Researcher: The target is a transcriptional regulator of the ArsR family.

Target sequence: MPACCPPAEPMPPVPREEGEQGEQLARLAKALAHPARVAIIRLLVRHEGCIVGEIVDELPLAQSTISQHLKQLKDAGLVRGEVDGPRICYCVEPGAVALFKALVAAL

Starting nanobody sequence: QLQLVESGGGLVQAGGSMRLSCAASGSISNSIMGWHRQAPGKQRELVAAISSLMTNYDDSVKGRFTISRDNTKNTVYLQMNSLKVEDTAVYYCARRDGSGGSSKIYWGQGTQVTVSS

Modelled complex:
């Protein structure tokens, strides 16, 4: 089995202050507020959390659109990308997904 | 070999509705299926596409057209509402497989849609 990314980061702690919880929740929710970005996350989960190679072959979107969505997911910490020889590896960050779930549950 | 057969085209008045169907000879459950159209003198353009994870629409048809599929019948549909004269084109069913990393698009023969004023 190829290990294309370093080990995932641990789940960040849930902030104690309600204001900080709201800011983090809004940031992560904004990153997921597009069907294409949800589809990318689901695609990565289907591939055991990581894909090596071309995501464009798996979704009904243009490559430039996928690249823009991947950047937004990476900037929010929900996805990480690493060079794997001539290809790029994309992986979901399960700690960031778990943080999002915890922030929603704390509402 | 994979075959795609479109049906349901014809003549319709502006403001009307029409449903296109595309029957595939094999399973479509792991495929990206789509509808493209080509008006006279224009290049073929994407209208709508569907996979198990999402749909995508050209901006000119959002809110008016709906792509759907029935995996048990290996059939993809395009429901077209509020049709405009500008929607007049030959509509082609398309299939792209996501396995193997190689992208090749398989096309149907096309079905004519004509919207009259």

Modeller: All the structures and effects discussed here come from computation, and none from experiment.

Researcher: What does S103Y, in the binder's CDR3, do?

Modeller: The starting design has no reliable placement on the target, so Ser103 has no assignable partners. The substitution is predicted to be neutral. The tyrosine variant is not reliably placed either, and the starting design stays as the reference, the best design so far.

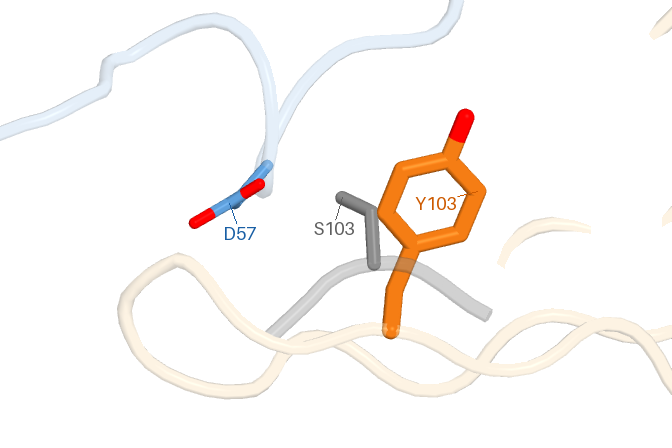
S103Y with target Asp57; close-ups show the old side chain in gray, the new one in orange and target residues in blue. Here and below, any dashes link polar atoms that lie close in one sampled model; the text counts only contacts that most of the models share.

Researcher: And R96F, in the same loop?

Modeller: The contacts of Arg96 are likewise unknown. Predicted affinity falls, so arginine stays. Phenylalanine trades a positive charge and hydrogen-bond donors for an aromatic ring, but without a dependable complex I cannot say which matters.

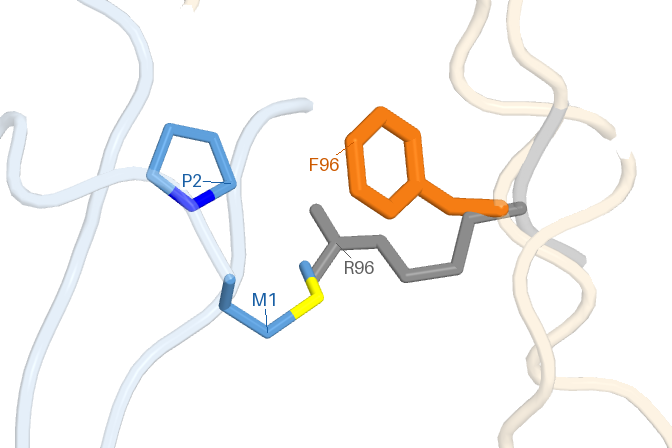
R96F with target Met1 and Pro2, the old binder overlaid on the new pose.

Researcher: What about L53D, in CDR2?

Modeller: Leu53 has no defined partners in the reference. This variant is predicted to be deleterious and is dropped. Its position on the target remains uncertain, so it is only a guess that a short, charged side chain suits the site less than a hydrophobic one.

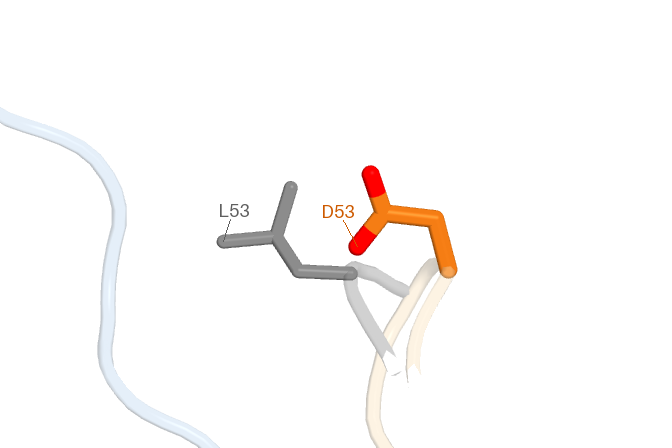
L53D, the old binder overlaid on the new pose, with no target residue close enough to draw.

Researcher: How does L53Q+M54V fare?

Modeller: Neither Leu53 nor Met54 in CDR2 has contacts I can trust. Predicted binding is reduced, and the reference stands. The variant gives no settled complex, and the effect of a polar glutamine cannot be separated from that of a shorter valine.

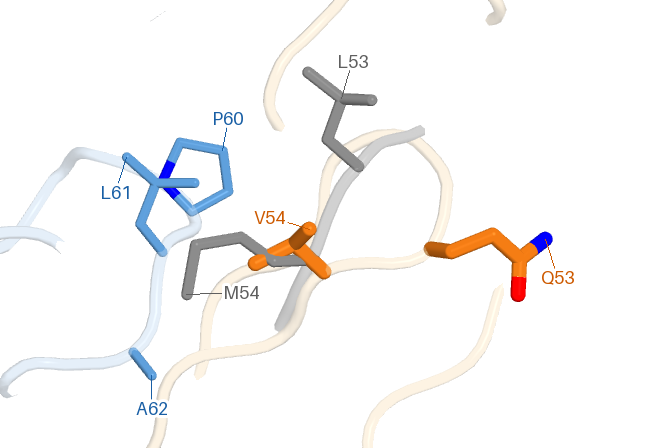
L53Q+M54V with target Pro60, Leu61 and Ala62, the old binder overlaid on the new pose.

Researcher: What happens with G101S, in CDR3?

Modeller: What Gly101 touches is unresolved. Predicted binding is essentially unchanged, so glycine is retained. Adding a small polar side chain leaves the binding mode undefined.

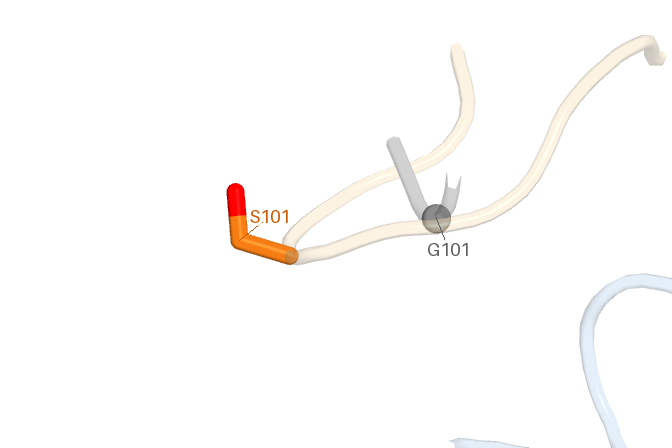
G101S, the old binder overlaid on the new pose, with no target residue in drawing range.

Researcher: And L53Q+G101H?

Modeller: The binder's Leu53 and Gly101 still lack assignable contacts. Predicted affinity is lower, and the pair is discarded. There is no reliable complex to explain it. Each variant so far that replaces Leu53 does worse, which hints that leucine is useful, although histidine may contribute here.

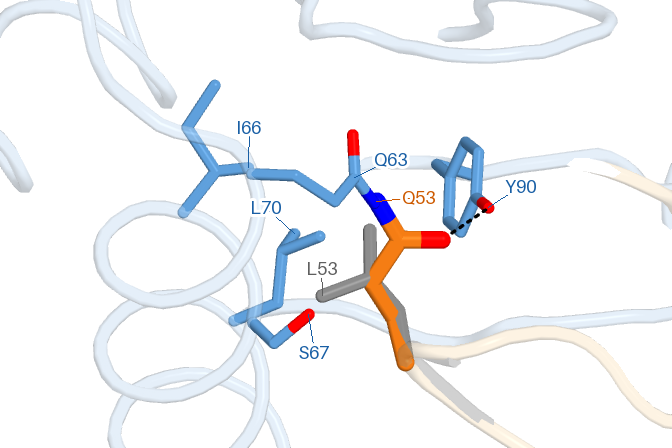
L53Q with target Gln63, Ile66, Ser67, Leu70 and Tyr90, the old binder overlaid on the new pose.

Researcher: What does S102R do?

Modeller: Ser102, in CDR3, also has no known partners. The substitution is predicted to be beneficial, and this variant becomes the reference. The nanobody now takes up a credible position on the target, yet Arg102 only grazes target Asp57. Attraction between their opposite charges may help, but so slight a contact does not really explain the gain.

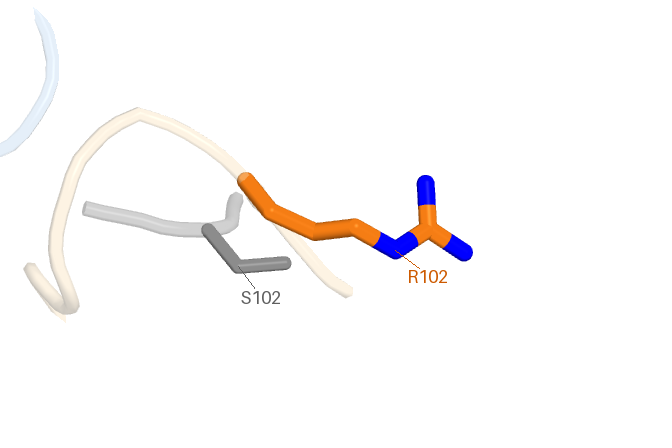
S102R, with no target residue close enough to draw.

Researcher: With Arg102 in place, what about S51M?

Modeller: Ser51, in CDR2, rests against target Pro60. Predicted affinity falls sharply, so serine stays. With methionine the nanobody can no longer be placed reliably. The likely reason is that there is too little room beside the proline ring for a long side chain.

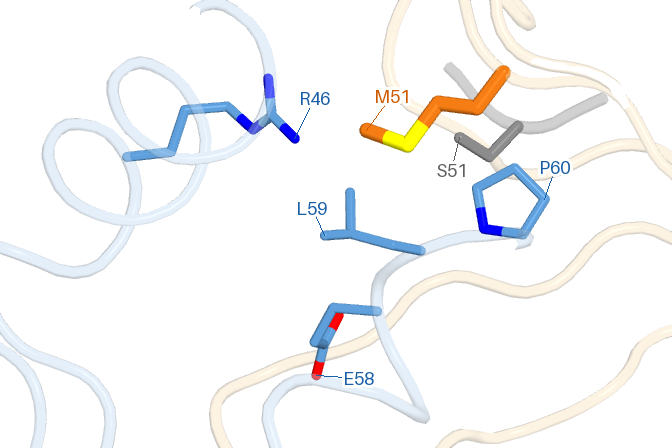
S51M with target Arg46, Glu58, Leu59 and Pro60.

Researcher: How does R96S compare with the reference?

Modeller: The binder's Arg96 now forms a hydrogen bond to the backbone of target Val56. The substitution is predicted to be strongly deleterious and is not kept. The variant has no dependable binding mode. Arginine can donate hydrogen bonds to backbone carbonyls from the end of a long side chain, and serine probably cannot span the gap.

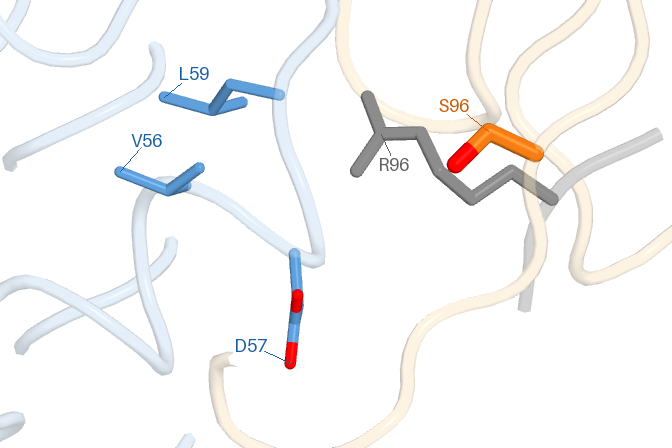
R96S with target Val56, Asp57 and Leu59.

Researcher: And L53G?

Modeller: The binder's Leu53 lies against Arg42, Leu43 and Arg46 on a target helix, and against Leu59 in a target loop. Predicted binding is greatly reduced, so leucine remains. The complex becomes uncertain. The target leucines and the aliphatic stems of the arginines offer a nonpolar patch, which glycine presumably leaves uncovered. That reading also fits the earlier aspartate and glutamine variants.

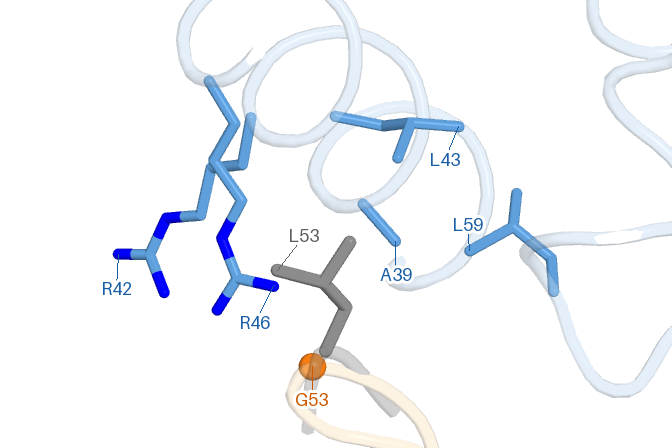
L53G overlaid on the earlier design's pose, with target Ala39, Arg42, Leu43, Arg46 and Leu59.

Researcher: What comes of K104Y+I105Y?

Modeller: Lys104 and Ile105, in CDR3, make no persistent contact with the target. Predicted affinity rises, and both substitutions join Arg102 in the reference. Neither tyrosine touches the target consistently, so the contacts do not explain the result. The pair might influence the shape of the loop, and neither can be credited alone.

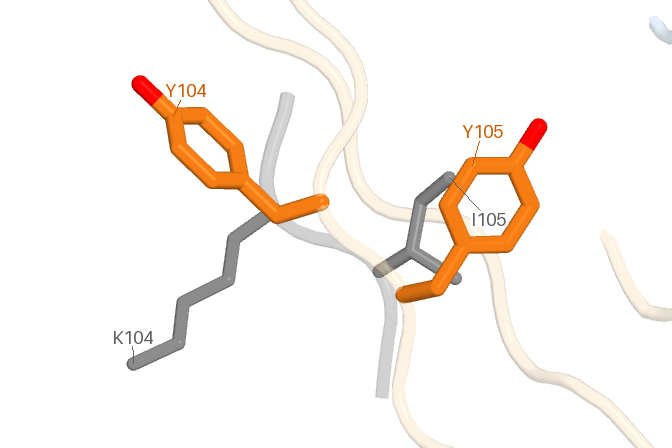
K104Y+I105Y, with no target residue in drawing range.

Researcher: What about S52Y, in CDR2?

Modeller: Ser52 forms a hydrogen bond with target Arg46. Predicted affinity is lower, and serine is retained. Tyrosine also hydrogen-bonds to that arginine and adds packing against it, so the contacts give no obvious cause. Perhaps accommodating the ring disturbs the fit of the neighbouring binder residues.

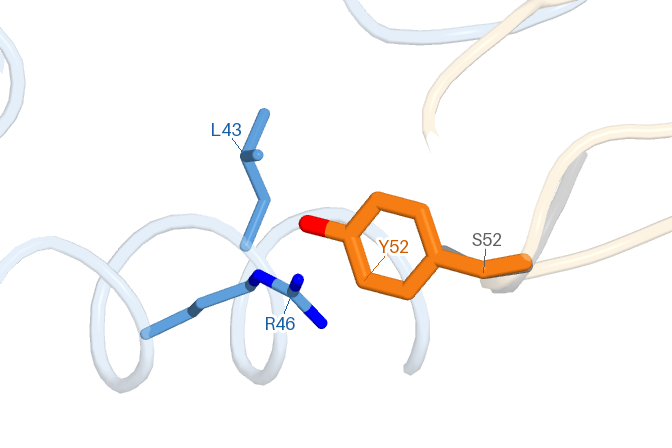
S52Y with target Leu43 and Arg46.

Researcher: How does I32D+G101H turn out?

Modeller: Ile32, in CDR1, sits against target Glu58, Leu59 and Pro60, while the backbone of the binder's Gly101 hydrogen-bonds to target Asp57. The pair is predicted to be strongly deleterious and is dropped. No trustworthy placement remains. Aspartate would remove nonpolar packing and bring a negative charge near an acidic stretch of the target, while histidine could distort CDR3. Either or both may be responsible.

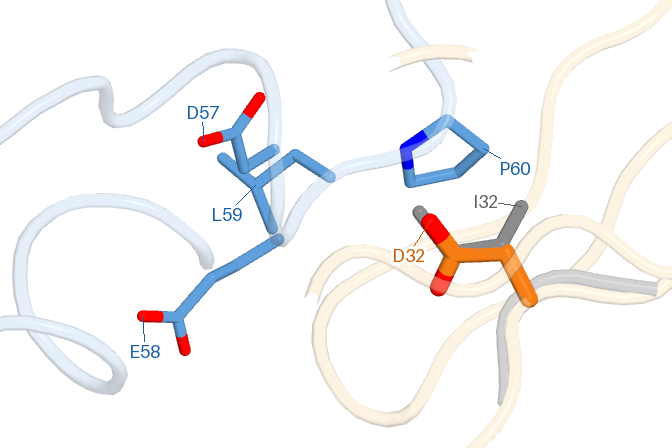
I32D overlaid on the earlier design's pose, with target Asp57, Glu58, Leu59 and Pro60.

Researcher: And S103I?

Modeller: In the reference, the binder's Ser103 has no lasting contact with the target. Predicted binding is improved, and Ile103 is carried into the reference. It packs against target Val56, and the binder's Arg96 gains a hydrogen bond to the backbone of target Leu61. A hydrophobic contact plausibly steadies CDR3 and helps position the arginine. Tyrosine brings no gain here in the starting design, but that background differs, so the two side chains are not directly comparable.

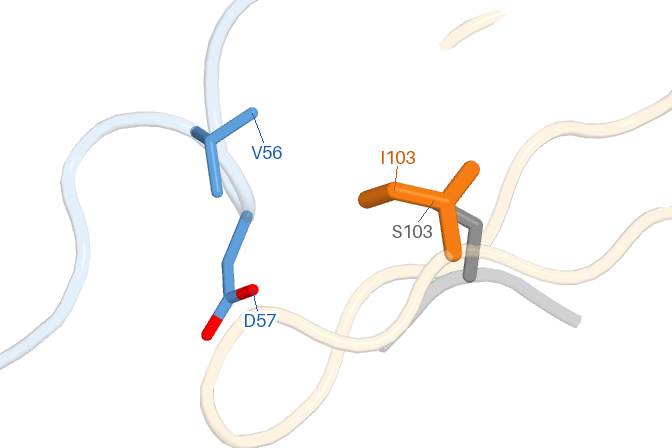
S103I with target Val56 and Asp57.

Researcher: What does S51D+R96Y do?

Modeller: The binder's Ser51 touches target Pro60, and its Arg96 now hydrogen-bonds to the backbone of target Val56, Leu59 and Leu61. Predicted affinity falls steeply, leaving the reference as it is. The variant cannot be positioned with confidence. Tyrosine is unlikely to reproduce arginine's network of bonds, and aspartate may bury a charge against the proline. Both positions are sensitive to other single substitutions, so I cannot assign the loss to one.

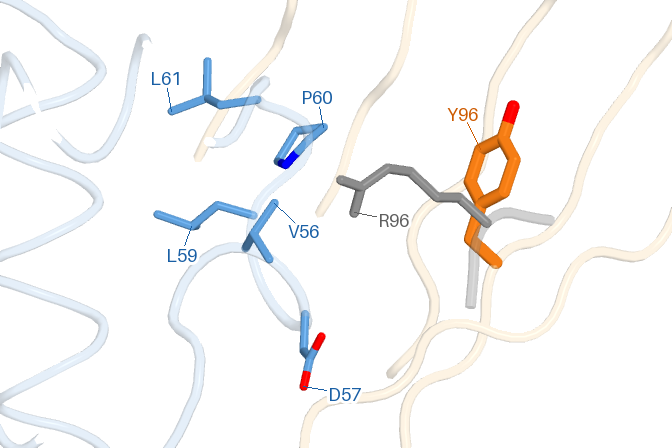
R96Y overlaid on the earlier design's pose, with target Val56, Asp57, Leu59, Pro60 and Leu61.

Researcher: What about G100H?

Modeller: Gly100, in CDR3, hydrogen-bonds through its backbone to target Asp57. The substitution is predicted to be neutral and is not adopted. Histidine makes the same bond, which suggests that the main chain does the work at this position.

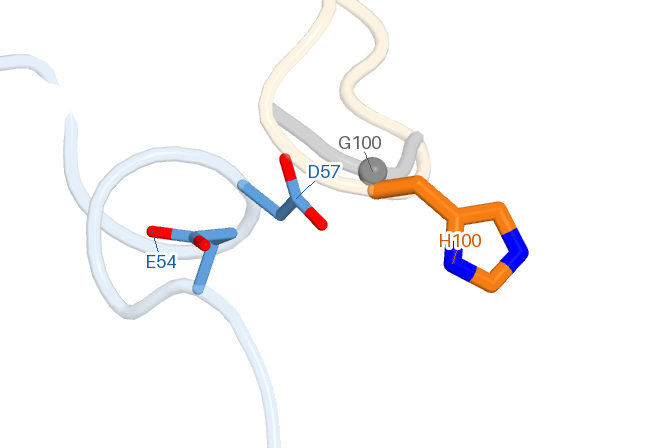
G100H with target Glu54 and Asp57.

Researcher: And S99L, next to it?

Modeller: Ser99 also uses its backbone to bond with target Asp57. Predicted binding is about the same, so the reference keeps serine. Leucine preserves the bond and finds no additional partner, so the serine hydroxyl appears dispensable.

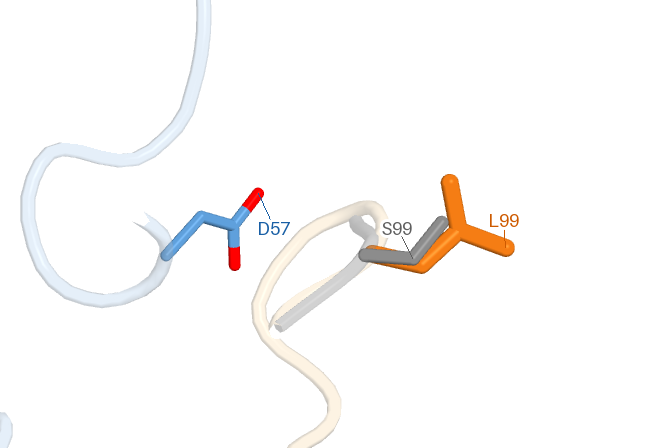
S99L with target Asp57.

Researcher: How does M54I fare?

Modeller: Met54, in CDR2, nestles among target Ala36, Ala39, Pro60 and Leu61. This variant is predicted to be neutral, and methionine stays. Isoleucine keeps the contacts with the alanines and Pro60 and touches target Pro35 in place of Leu61, while the binder's Arg96 loses its bond to the Leu61 backbone. The new packing may offset those losses, as this nonpolar patch seems to accept either side chain.

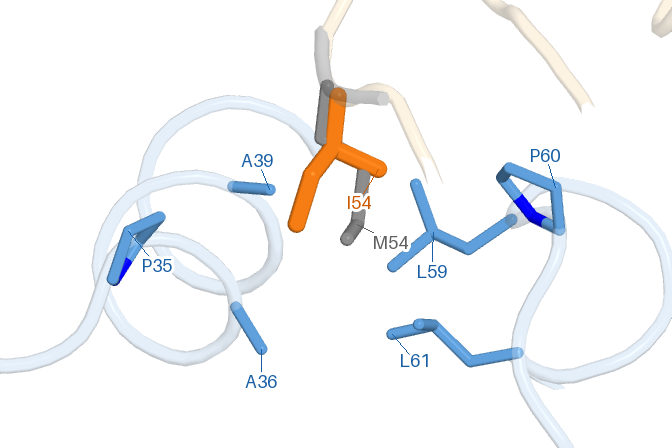
M54I with target Pro35, Ala36, Ala39, Leu59, Pro60 and Leu61.

Researcher: What happens with I32K+G100N?

Modeller: The binder's Ile32 covers target Glu58, Leu59 and Pro60, and its Gly100 backbone bonds to target Asp57. Predicted affinity is much lower, and the pair is discarded. The binding mode is no longer well defined. Since position 100 tolerates histidine, I suspect the loss of isoleucine's packing, but asparagine is not examined alone and may share the blame.

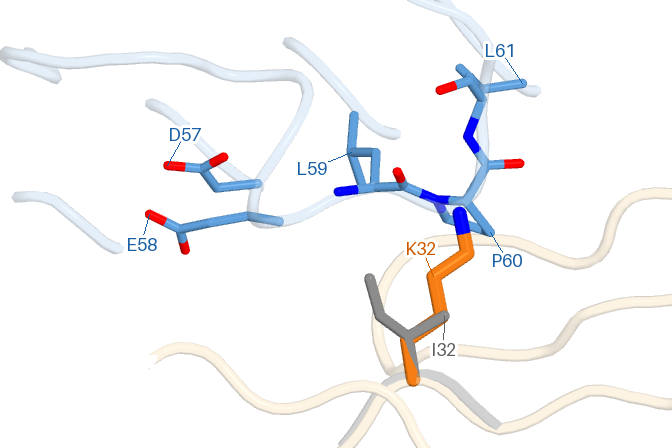
I32K overlaid on the earlier design's pose, with target Asp57, Glu58, Leu59, Pro60 and Leu61.

Researcher: Which design is best overall?

Modeller: The one carrying S102R+S103I+K104Y+I105Y. Its predicted affinity is far higher than that of the starting design, and its interface is modelled with moderate confidence.

Final sequence: QLQLVESGGGLVQAGGSMRLSCAASGSISNSIMGWHRQAPGKQRELVAAISSLMTNYDDSVKGRFTISRDNTKNTVYLQMNSLKVEDTAVYYCARRDGSGGRIYYYWGQGTQVTVSS

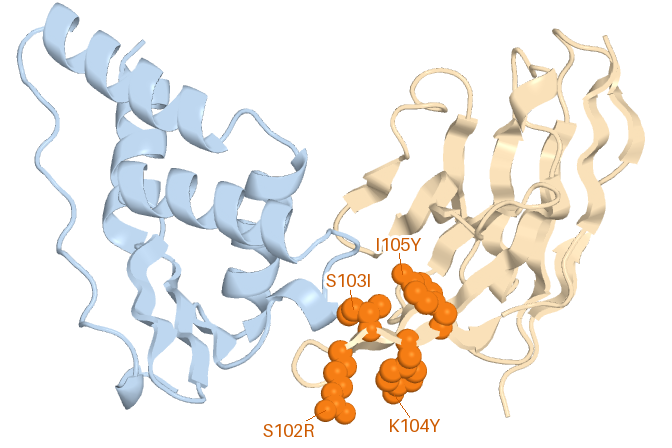
The whole final complex, with the target in pale blue, the binder in pale orange and the side chains that differ from the start as orange spheres.

Researcher: What does this target want from a binder?

Modeller: The predictions favor hydrophobic packing and backbone hydrogen bonds around the target stretch from Val56 to Leu61, together with cover for the helical face from Ala36 to Arg46. The binder's Leu53 and Met54 bridge these two surfaces. Leucine is preferred at 53, while methionine or isoleucine serves at 54. The binder's Ile32, Ala49 and Ser51 gather around target Pro60, and its Asn56 bonds to that proline's backbone. Small side chains are favored at binder positions 51 and 52, where Ser52 bonds to target Arg46.

In CDR3, the predictions favor arginine at 96 to reach the target backbone and isoleucine at 103 to meet target Val56. Binder residues 99 to 101 hold target Asp57 through their main chain, and larger side chains at 99 or 100 bring no gain. Arg102 and the Tyr104 and Tyr105 pair are also favored in the binder, though direct contacts do not account for them.

The predictions argue against replacing the binder's Arg96, putting glycine or a polar residue at 53, and adding bulk at 51 or 52. A charge of either sign at 32 also looks unfavorable, although that evidence comes only from paired substitutions.